# Fitting a minibinder to a phage tail tube protein

The chemical problem at this site was how to cover exposed nonpolar side chains while accommodating the charges and backbone groups around them. The target, a phage tail tube protein from Burkholderiales, offered a surface of strands and loops where tryptophan and isoleucine lay near arginine, aspartate and glutamate. All structures and effects described here were predicted, and none was measured.

Target sequence: MSQVTGRVFISVGGRRLRSKPGATLDMGGVSRAPVTSDSGVDGYTESTVAPTINCTISHMNGVSMADLAAIRDETMRFQTDTGIGYTIRGAWCASPPVLGGGGEITLVFNGIECIEG

Starting minibinder, 70 residues: SLDPEEFRALVDYNIASLRRILREDRDLSEKHRRRARALIRQLERLRREGPDADVPYVFENGRIRKAPPQ

Here is the predicted structure of the unmutated complex.
């Protein structure tokens, strides 16, 4: 059927991360779980679920694993070709970057809030 | 899955990252400060409760969570 060609452009603190295909965004939000007591459900607890970006970039041409790992409190942009984009406030590298056998670096970022727009 | 040392290191790293943001970002709104503190409290609970020898934790989709039961 008709194809929609989309590219994802990711930046962090003004630096473009040229991600390979397959990057994902989870906007996060609020999760609620029931609170249960001897008399049944007493209400709900709220959990904040952090926004998350997963992406993969090539480990080449001066890319520093340490610089990537040091990313914190940056504004991230996750932009699609279709005009829809997302901004993540207070983003940090949520786990140490992983260098794979194919020379790819897997990156995971969390943030405080994600806004569509 | 995360062994206990990896679990603690990852949880502590994320708490430290959030605490640094709260300490250093003078322009952070009160709404965002509350979100950051809520995330820290959740990570602190996770640190106290886990890892569980019977149900290991994993890092999946950017989150530290219990592995699904098999």
């Amino acid at each position: 059927m008709s194809q929609v060609t989309g590219r994802v452009f990711i930046s962090v603190g003004g630096r473009r991360l040229r991600s390979k295909p397959g990057a994902t965004l989870d906007m996060g939000g609020v999760s609620r779980a029931p609170v249960t007591s001897d008399s049944g459900v007493d209400g709900y607890t709220e959990s904040t679920v952090a926004p998350t970006i997963n992406c993969t970039i090539s480990h080449m041409n001066g890319v520093s694993m340490a610089d990537l790992a040091a990313i914190r409190d940056e504004t991230m942009r996750f932009q699609t070709d279709t005009g829809i984009g997302y901004t993540i406030r207070g983003a940090w590298c949520a786990s140490p970057p992983v260098l794979g056998g194919g020379g790819e670096i897997t990156l995971v970022f969390n943030g405080i809030e994600c806004i569509e727009g | 899955s995360l062994d206990p040392e990896e679990f603690r290191a990852l949880v502590d790293y994320n708490i430290a990252s959030l605490r640094r943001i709260l300490r250093e970002d003078r322009d952070l709104s009160e709404k965002h400060r509350r979100r950051a503190r809520a995330l820290i409290r959740q990570l602190e609970r996770l640190r106290r409760e886990g890892p569980d020898a019977d149900v290991p934790y994993v890092f999946e989709n950017g989150r530290i969570r219990k592995a699904p039961p098999q």

The binder met the target mainly through two helices, their connecting loop and a pair of strands. Each design was made from the best design so far and compared with it, and substitutions were carried forward only where stated.

## The connecting loop and helix 2

The first design changed D to K at position 25, in the binder's loop, where aspartate had rested against the like-charged target D73. It was predicted to bind worse. Lysine formed a salt bridge with D73 and binder I21 gained contact with target W92, but binder H32 lost contact with target R89. That loss may have outweighed the better charge pairing.

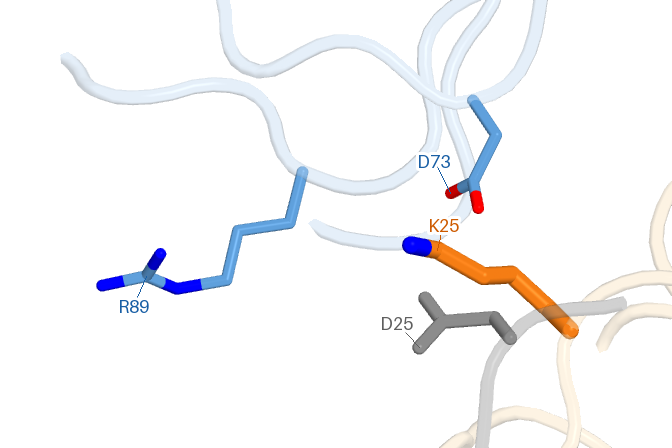
D to K at position 25, with the old side chain in gray, the new one in orange and target D73 and R89 in blue. Only one of the repeated predictions is pictured each time, with dashes for its possible hydrogen bonds; the text follows the consensus of the predictions, so the two can differ.

In helix 2, A to W at position 36 replaced a methyl group that lay against target I112. The substitution was predicted to be severely damaging. No reliable binding arrangement emerged, probably because an indole ring needed more room than the site allowed.

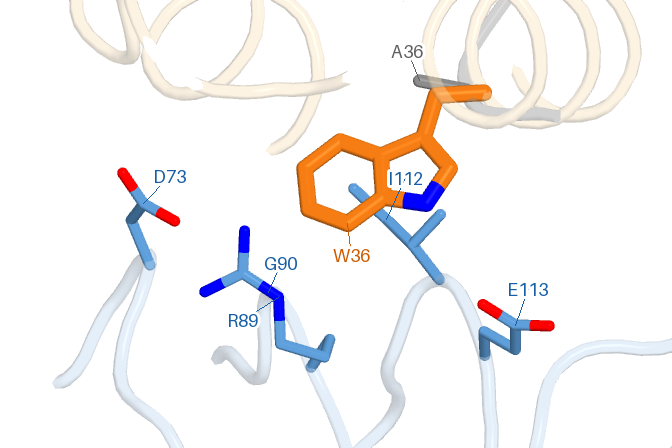
A to W at position 36, overlaid on the earlier pose near target R89, G90 and I112.

One turn along, L to R at position 39 altered a side chain that covered target T48 and A50. This was predicted to diminish binding greatly, and the binder could not be placed with confidence. Arginine likely brought a charge into a spot suited to nonpolar packing.

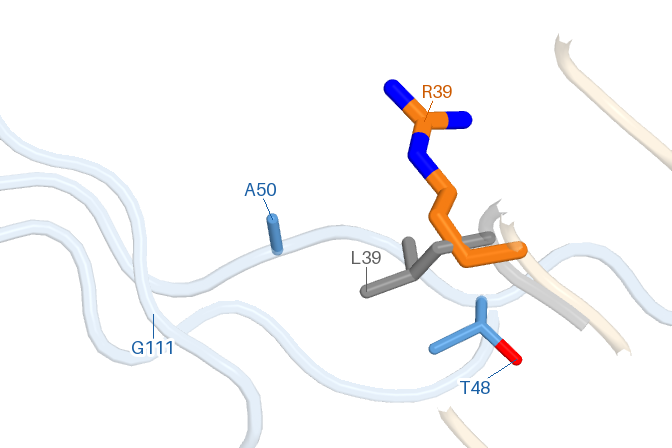
L to R at position 39, overlaid on the earlier pose beside target T48, A50 and G111.

## Helix 1 against target W92 and R72

Binder S17 sat against target W92, and the next design changed S to V at position 17. It was predicted to bind better and became the best design so far. Valine kept the tryptophan contact and also reached target R72. Its methyl groups plausibly suited the aromatic surface better than a hydroxyl, which is costly to remove from water.

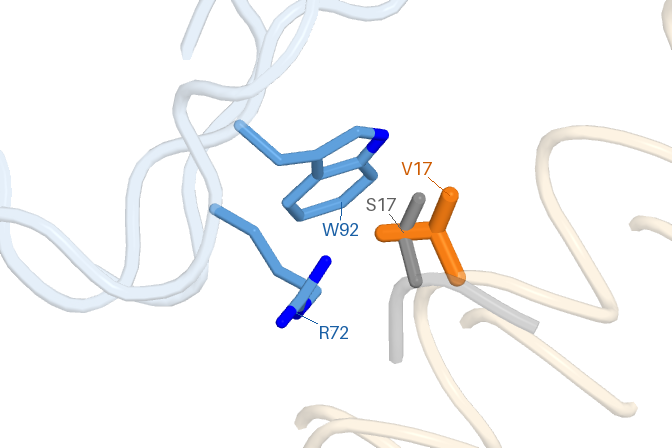
S to V at position 17, with target R72 and W92.

With V17 in place, R to K at position 20 exchanged an arginine that leaned on target R72 despite their shared charge. The substitution was predicted to diminish binding. Lysine stayed near R72 without packing against it, so it may have kept the repulsion while losing the compensating contact.

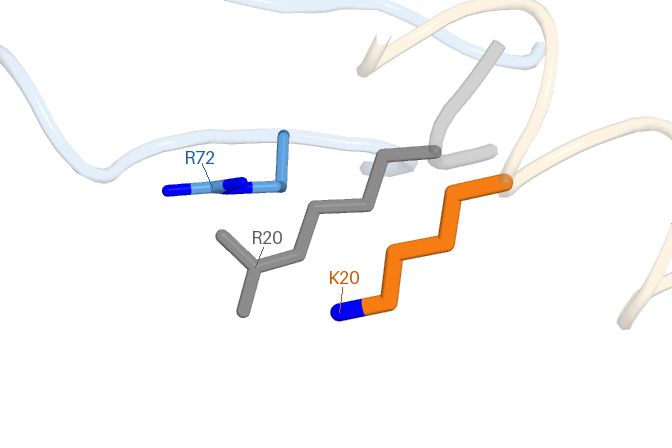
R to K at position 20, beside target R72.

The substitution L to Y at position 18 concerned another binder residue touching target W92. This design was predicted to bind far worse, and its placement was uncertain. A rigid aromatic ring may not have fitted the space that leucine occupied.

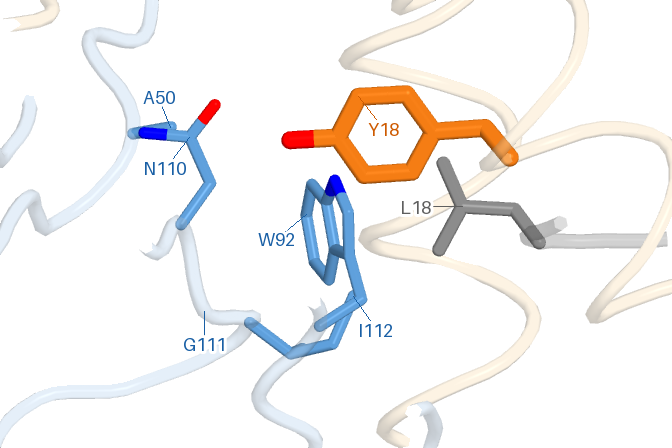
L to Y at position 18, with target A50, W92, N110 and I112.

## Polar contacts and their neighbors on both helices

One design combined D to S at position 3, which had no lasting target contact, with K to R at position 31, where lysine formed a salt bridge with target E113. The pair was predicted to be advantageous, and both were carried forward. Binder S3 remained free of steady contact, while R31 kept the bridge. Arginine can engage a carboxylate through paired hydrogen bonds, but the contacts did not explain the gain, and neither substitution was tried alone.

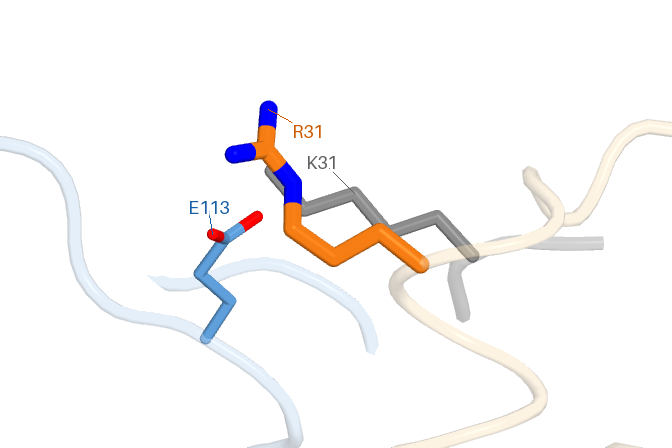
K to R at position 31, with target E113.

In helix 1, Y to V at position 13 replaced a tyrosine that touched target A94 and hydrogen-bonded to the backbone of target C93. It was predicted to be highly damaging, leaving no dependable model of the complex. Valine presumably lacked both the reach and the hydroxyl needed for that bond.

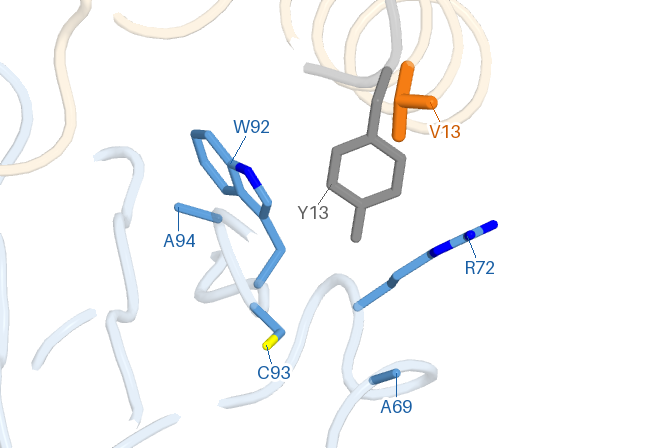
Y to V at position 13, overlaid on the earlier pose near target R72, C93 and A94.

Another design paired L to K at position 10 with Y to E at position 13. The leucine had rested on target S95, next to the tyrosine's partners C93 and A94. Together they were predicted to diminish binding sharply, and no convincing pose remained. Burying new charges against this largely uncharged stretch could have been costly, though the two effects could not be separated.

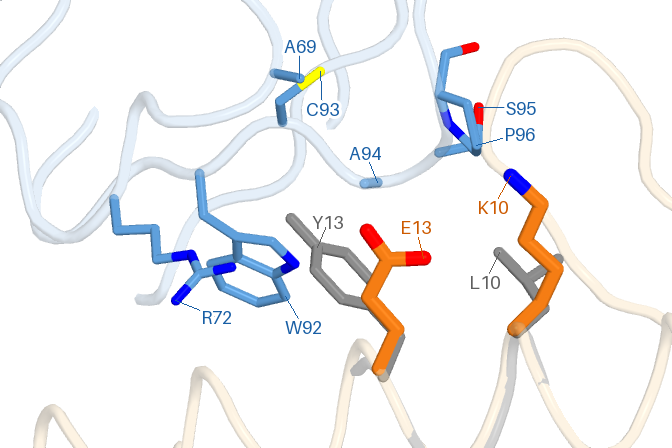
L to K at position 10 and Y to E at position 13, overlaid on the earlier pose by target C93, A94 and S95.

Next came N to V at position 14 with Q to Y at position 42. Asparagine had hydrogen-bonded to target W92 and the A94 backbone, while glutamine had lain against target S47 and T48 and bonded to the T48 backbone. The design was predicted to bind much worse. Its position on the target was unresolved, perhaps because both helices had lost an amide that helped orient them.

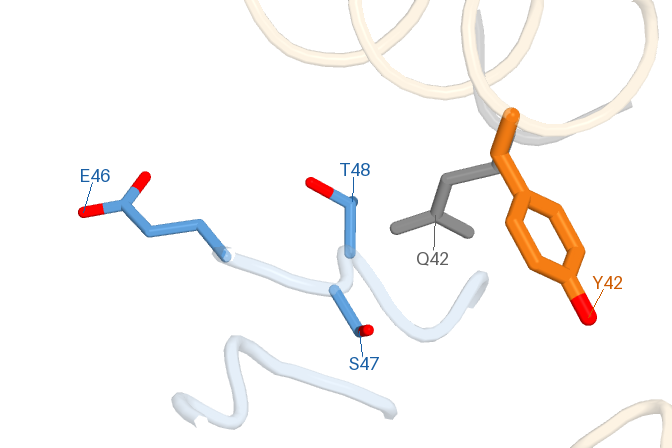
Q to Y at position 42, overlaid on the earlier pose beside target E46, S47 and T48.

The substitutions L to N at position 10 and A to I at position 36 changed the leucine on target S95 and an alanine that by then only grazed target I112. This combination was predicted to be very damaging and gave no trustworthy pose. Lost nonpolar contact at position 10, crowding at position 36, or both could have been responsible.

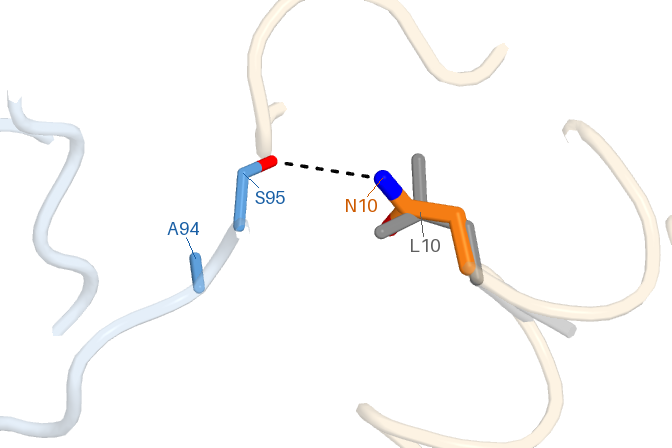
L to N at position 10, with target A94 and S95.

## Around target W92, I112 and S95

The substitution L to F at position 18 again replaced the leucine against target W92. It was predicted to diminish binding greatly, with no well-defined complex. Since phenylalanine fared like tyrosine, the ring's bulk or shape was a likelier cause than tyrosine's hydroxyl.

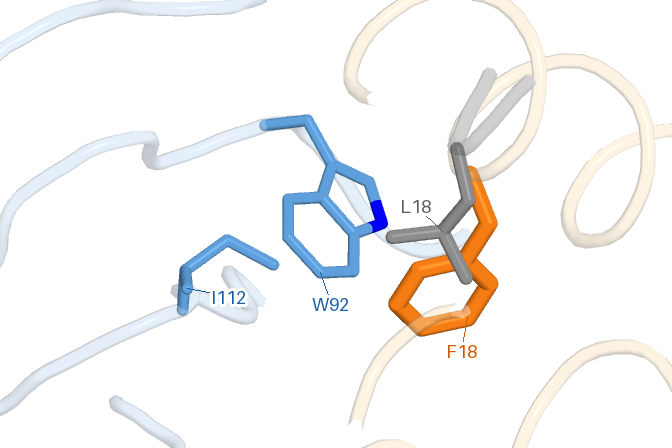
L to F at position 18, with target W92 and I112.

A further design joined R to D at position 20 with H to W at position 32. Arginine had been near target R72, while histidine had touched target R89, I112 and E113 and hydrogen-bonded to E113. The design was predicted to bind worse. Aspartate formed a salt bridge with R72 and tryptophan kept the histidine's interactions, so the contacts offered no clear explanation.

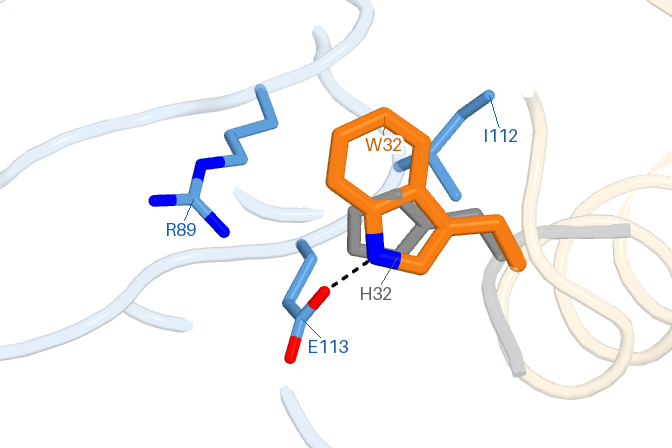
H to W at position 32, with target R89, I112 and E113.

On the binder's first strand, F to Y at position 59 added a hydroxyl to a ring lying against target A94, S95 and V108. This was predicted to be tolerated, with binding essentially unchanged, and F59 was retained. Tyrosine touched and hydrogen-bonded to S95 but no longer packed against A94 or V108, suggesting a roughly even trade.

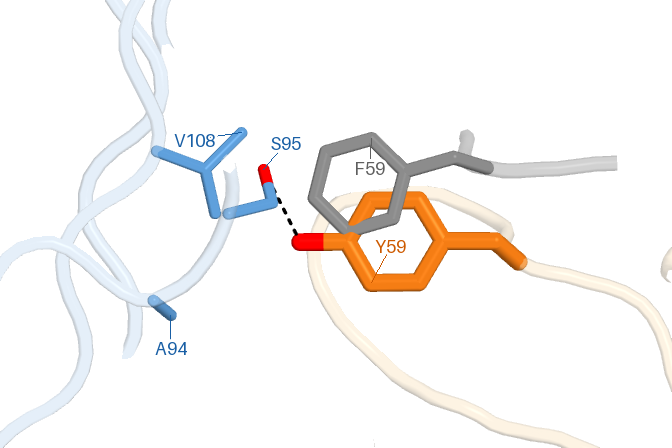
F to Y at position 59, with target A94, S95 and V108.

Back in helix 1, V to F at position 17 enlarged the side chain resting on target W92. The resulting design was predicted to bind far worse and had no reliable placement. Taken with serine and valine, this suggested room for a small nonpolar group but not a phenyl ring.

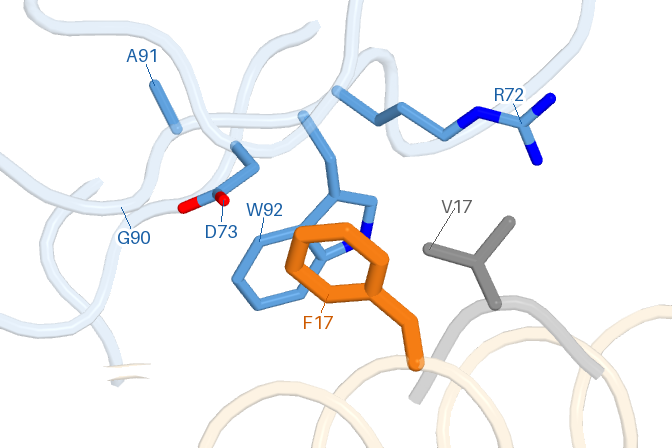
V to F at position 17, with target R72, D73, G90 and W92.

## The edges of the interface

Made alone, Q to Y at position 42 replaced the glutamine that touched target S47 and T48 and bonded to the T48 backbone. It was predicted to be strongly damaging. Tyrosine held no steady contact, binder F59 lost its packing on target S95 and V108, and binder R63 lost its packing on target V49. The glutamine may therefore have helped seat the whole binder. This substitution could also have accounted for the earlier paired result, leaving the effect of valine at position 14 unknown.

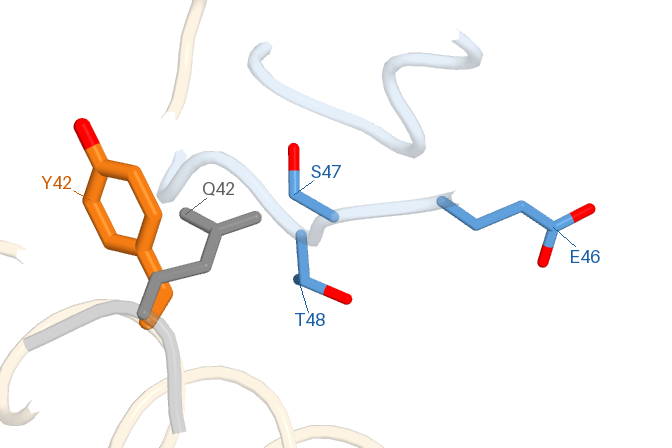
Q to Y at position 42, with target E46, S47 and T48.

In the loop between the binder's strands, N to D at position 61 changed a residue that only brushed target T52 and N54. The substitution was predicted to be neutral and was not kept. Aspartate made no persistent contact, consistent with a position that contributed little either way.

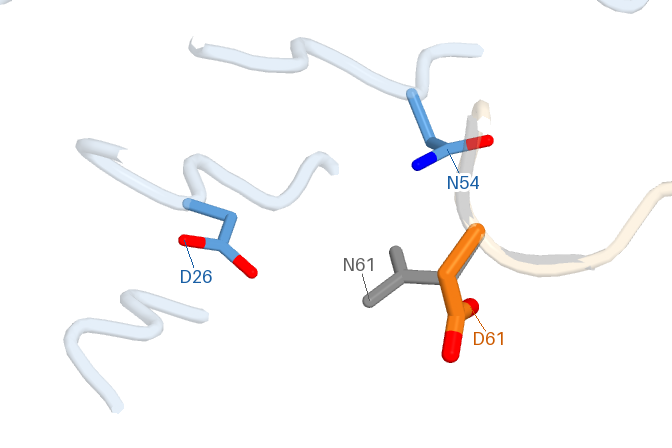
N to D at position 61, with target D26 and N54.

Another pairing put L to F at position 10 alongside N to R at position 14. Leucine had contacted target S95, and asparagine had bonded to target W92 and the A94 backbone. The pair was predicted to diminish binding severely, and the complex was poorly defined. The larger side chains may have disrupted a close fit, although neither could be blamed individually.

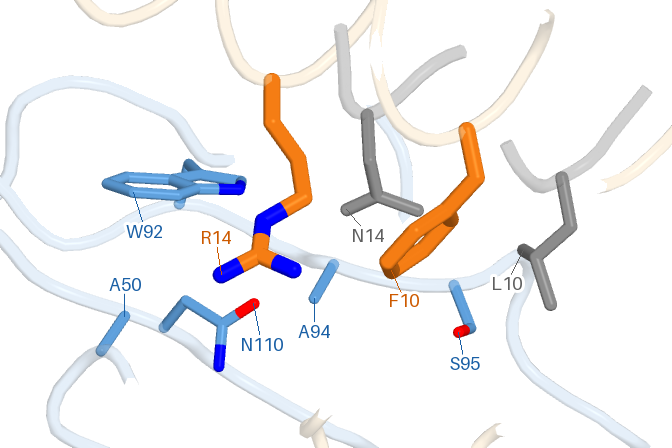
L to F at position 10 and N to R at position 14, with target W92, A94, S95 and N110.

Near the start of helix 2, H to G at position 32 removed the side chain that touched target R89, I112 and E113 and hydrogen-bonded to E113. This was predicted to boost binding and was kept. Glycine bonded to E113 through its backbone, binder S29 gained a hydrogen bond to the same glutamate, and binder L28 regained contact with I112. Binder R35 exchanged its packing on I112 for a bond to the backbone of target V49. Removing the ring probably let the binder's main chain settle closer to the carboxylate.

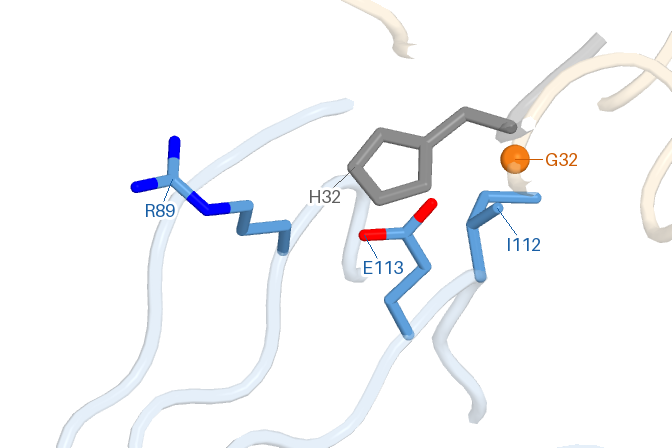
H to G at position 32, with target R89, I112 and E113.

## The interface as a whole

The best design overall carried D to S at position 3, S to V at position 17, K to R at position 31 and H to G at position 32. It was predicted to bind far better than the starting design, with a confidently modelled interface.

Final sequence: SLSPEEFRALVDYNIAVLRRILREDRDLSERGRRRARALIRQLERLRREGPDADVPYVFENGRIRKAPPQ

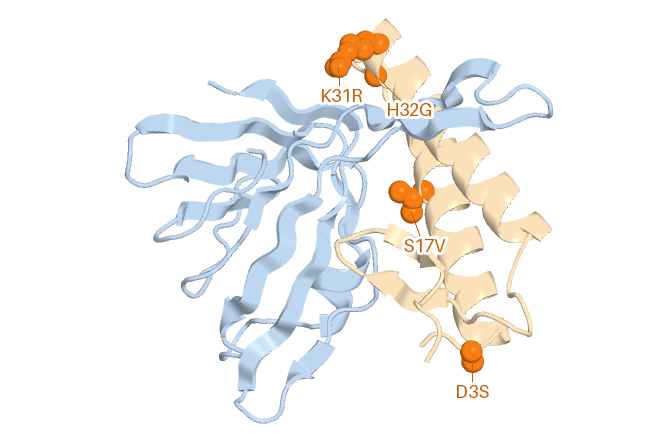
The whole final complex, with the target in pale blue, the binder in pale orange and the side chains that differ from the start as orange spheres.

The predictions favored aliphatic side chains over the target's nonpolar center. Binder V17 and L18 covered target W92, binder L18, I21 and L28 met target I112, and binder L39 lay on target T48 and A50. Position 36 fared best as alanine, while position 59 accepted either phenylalanine or tyrosine.

Around that center, they favored polar groups able to reach the target's backbone: binder Y13 to C93, N14 to A94, Q42 to T48, and R35 to V49 and I112. Single substitutions supported the roles of Y13 and Q42 most directly. At target E113, the preferred arrangement used the binder's S29 and the backbone of a glycine at position 32.

The predictions argued against aromatic rings at binder positions 17, 18, 36 and 42, arginine at 39, and shortening the tyrosine at 13. They also gave no reason to pursue every charge pair, since the designs that added a salt bridge to target D73 or R72 were both predicted to bind worse, the latter with a second substitution present.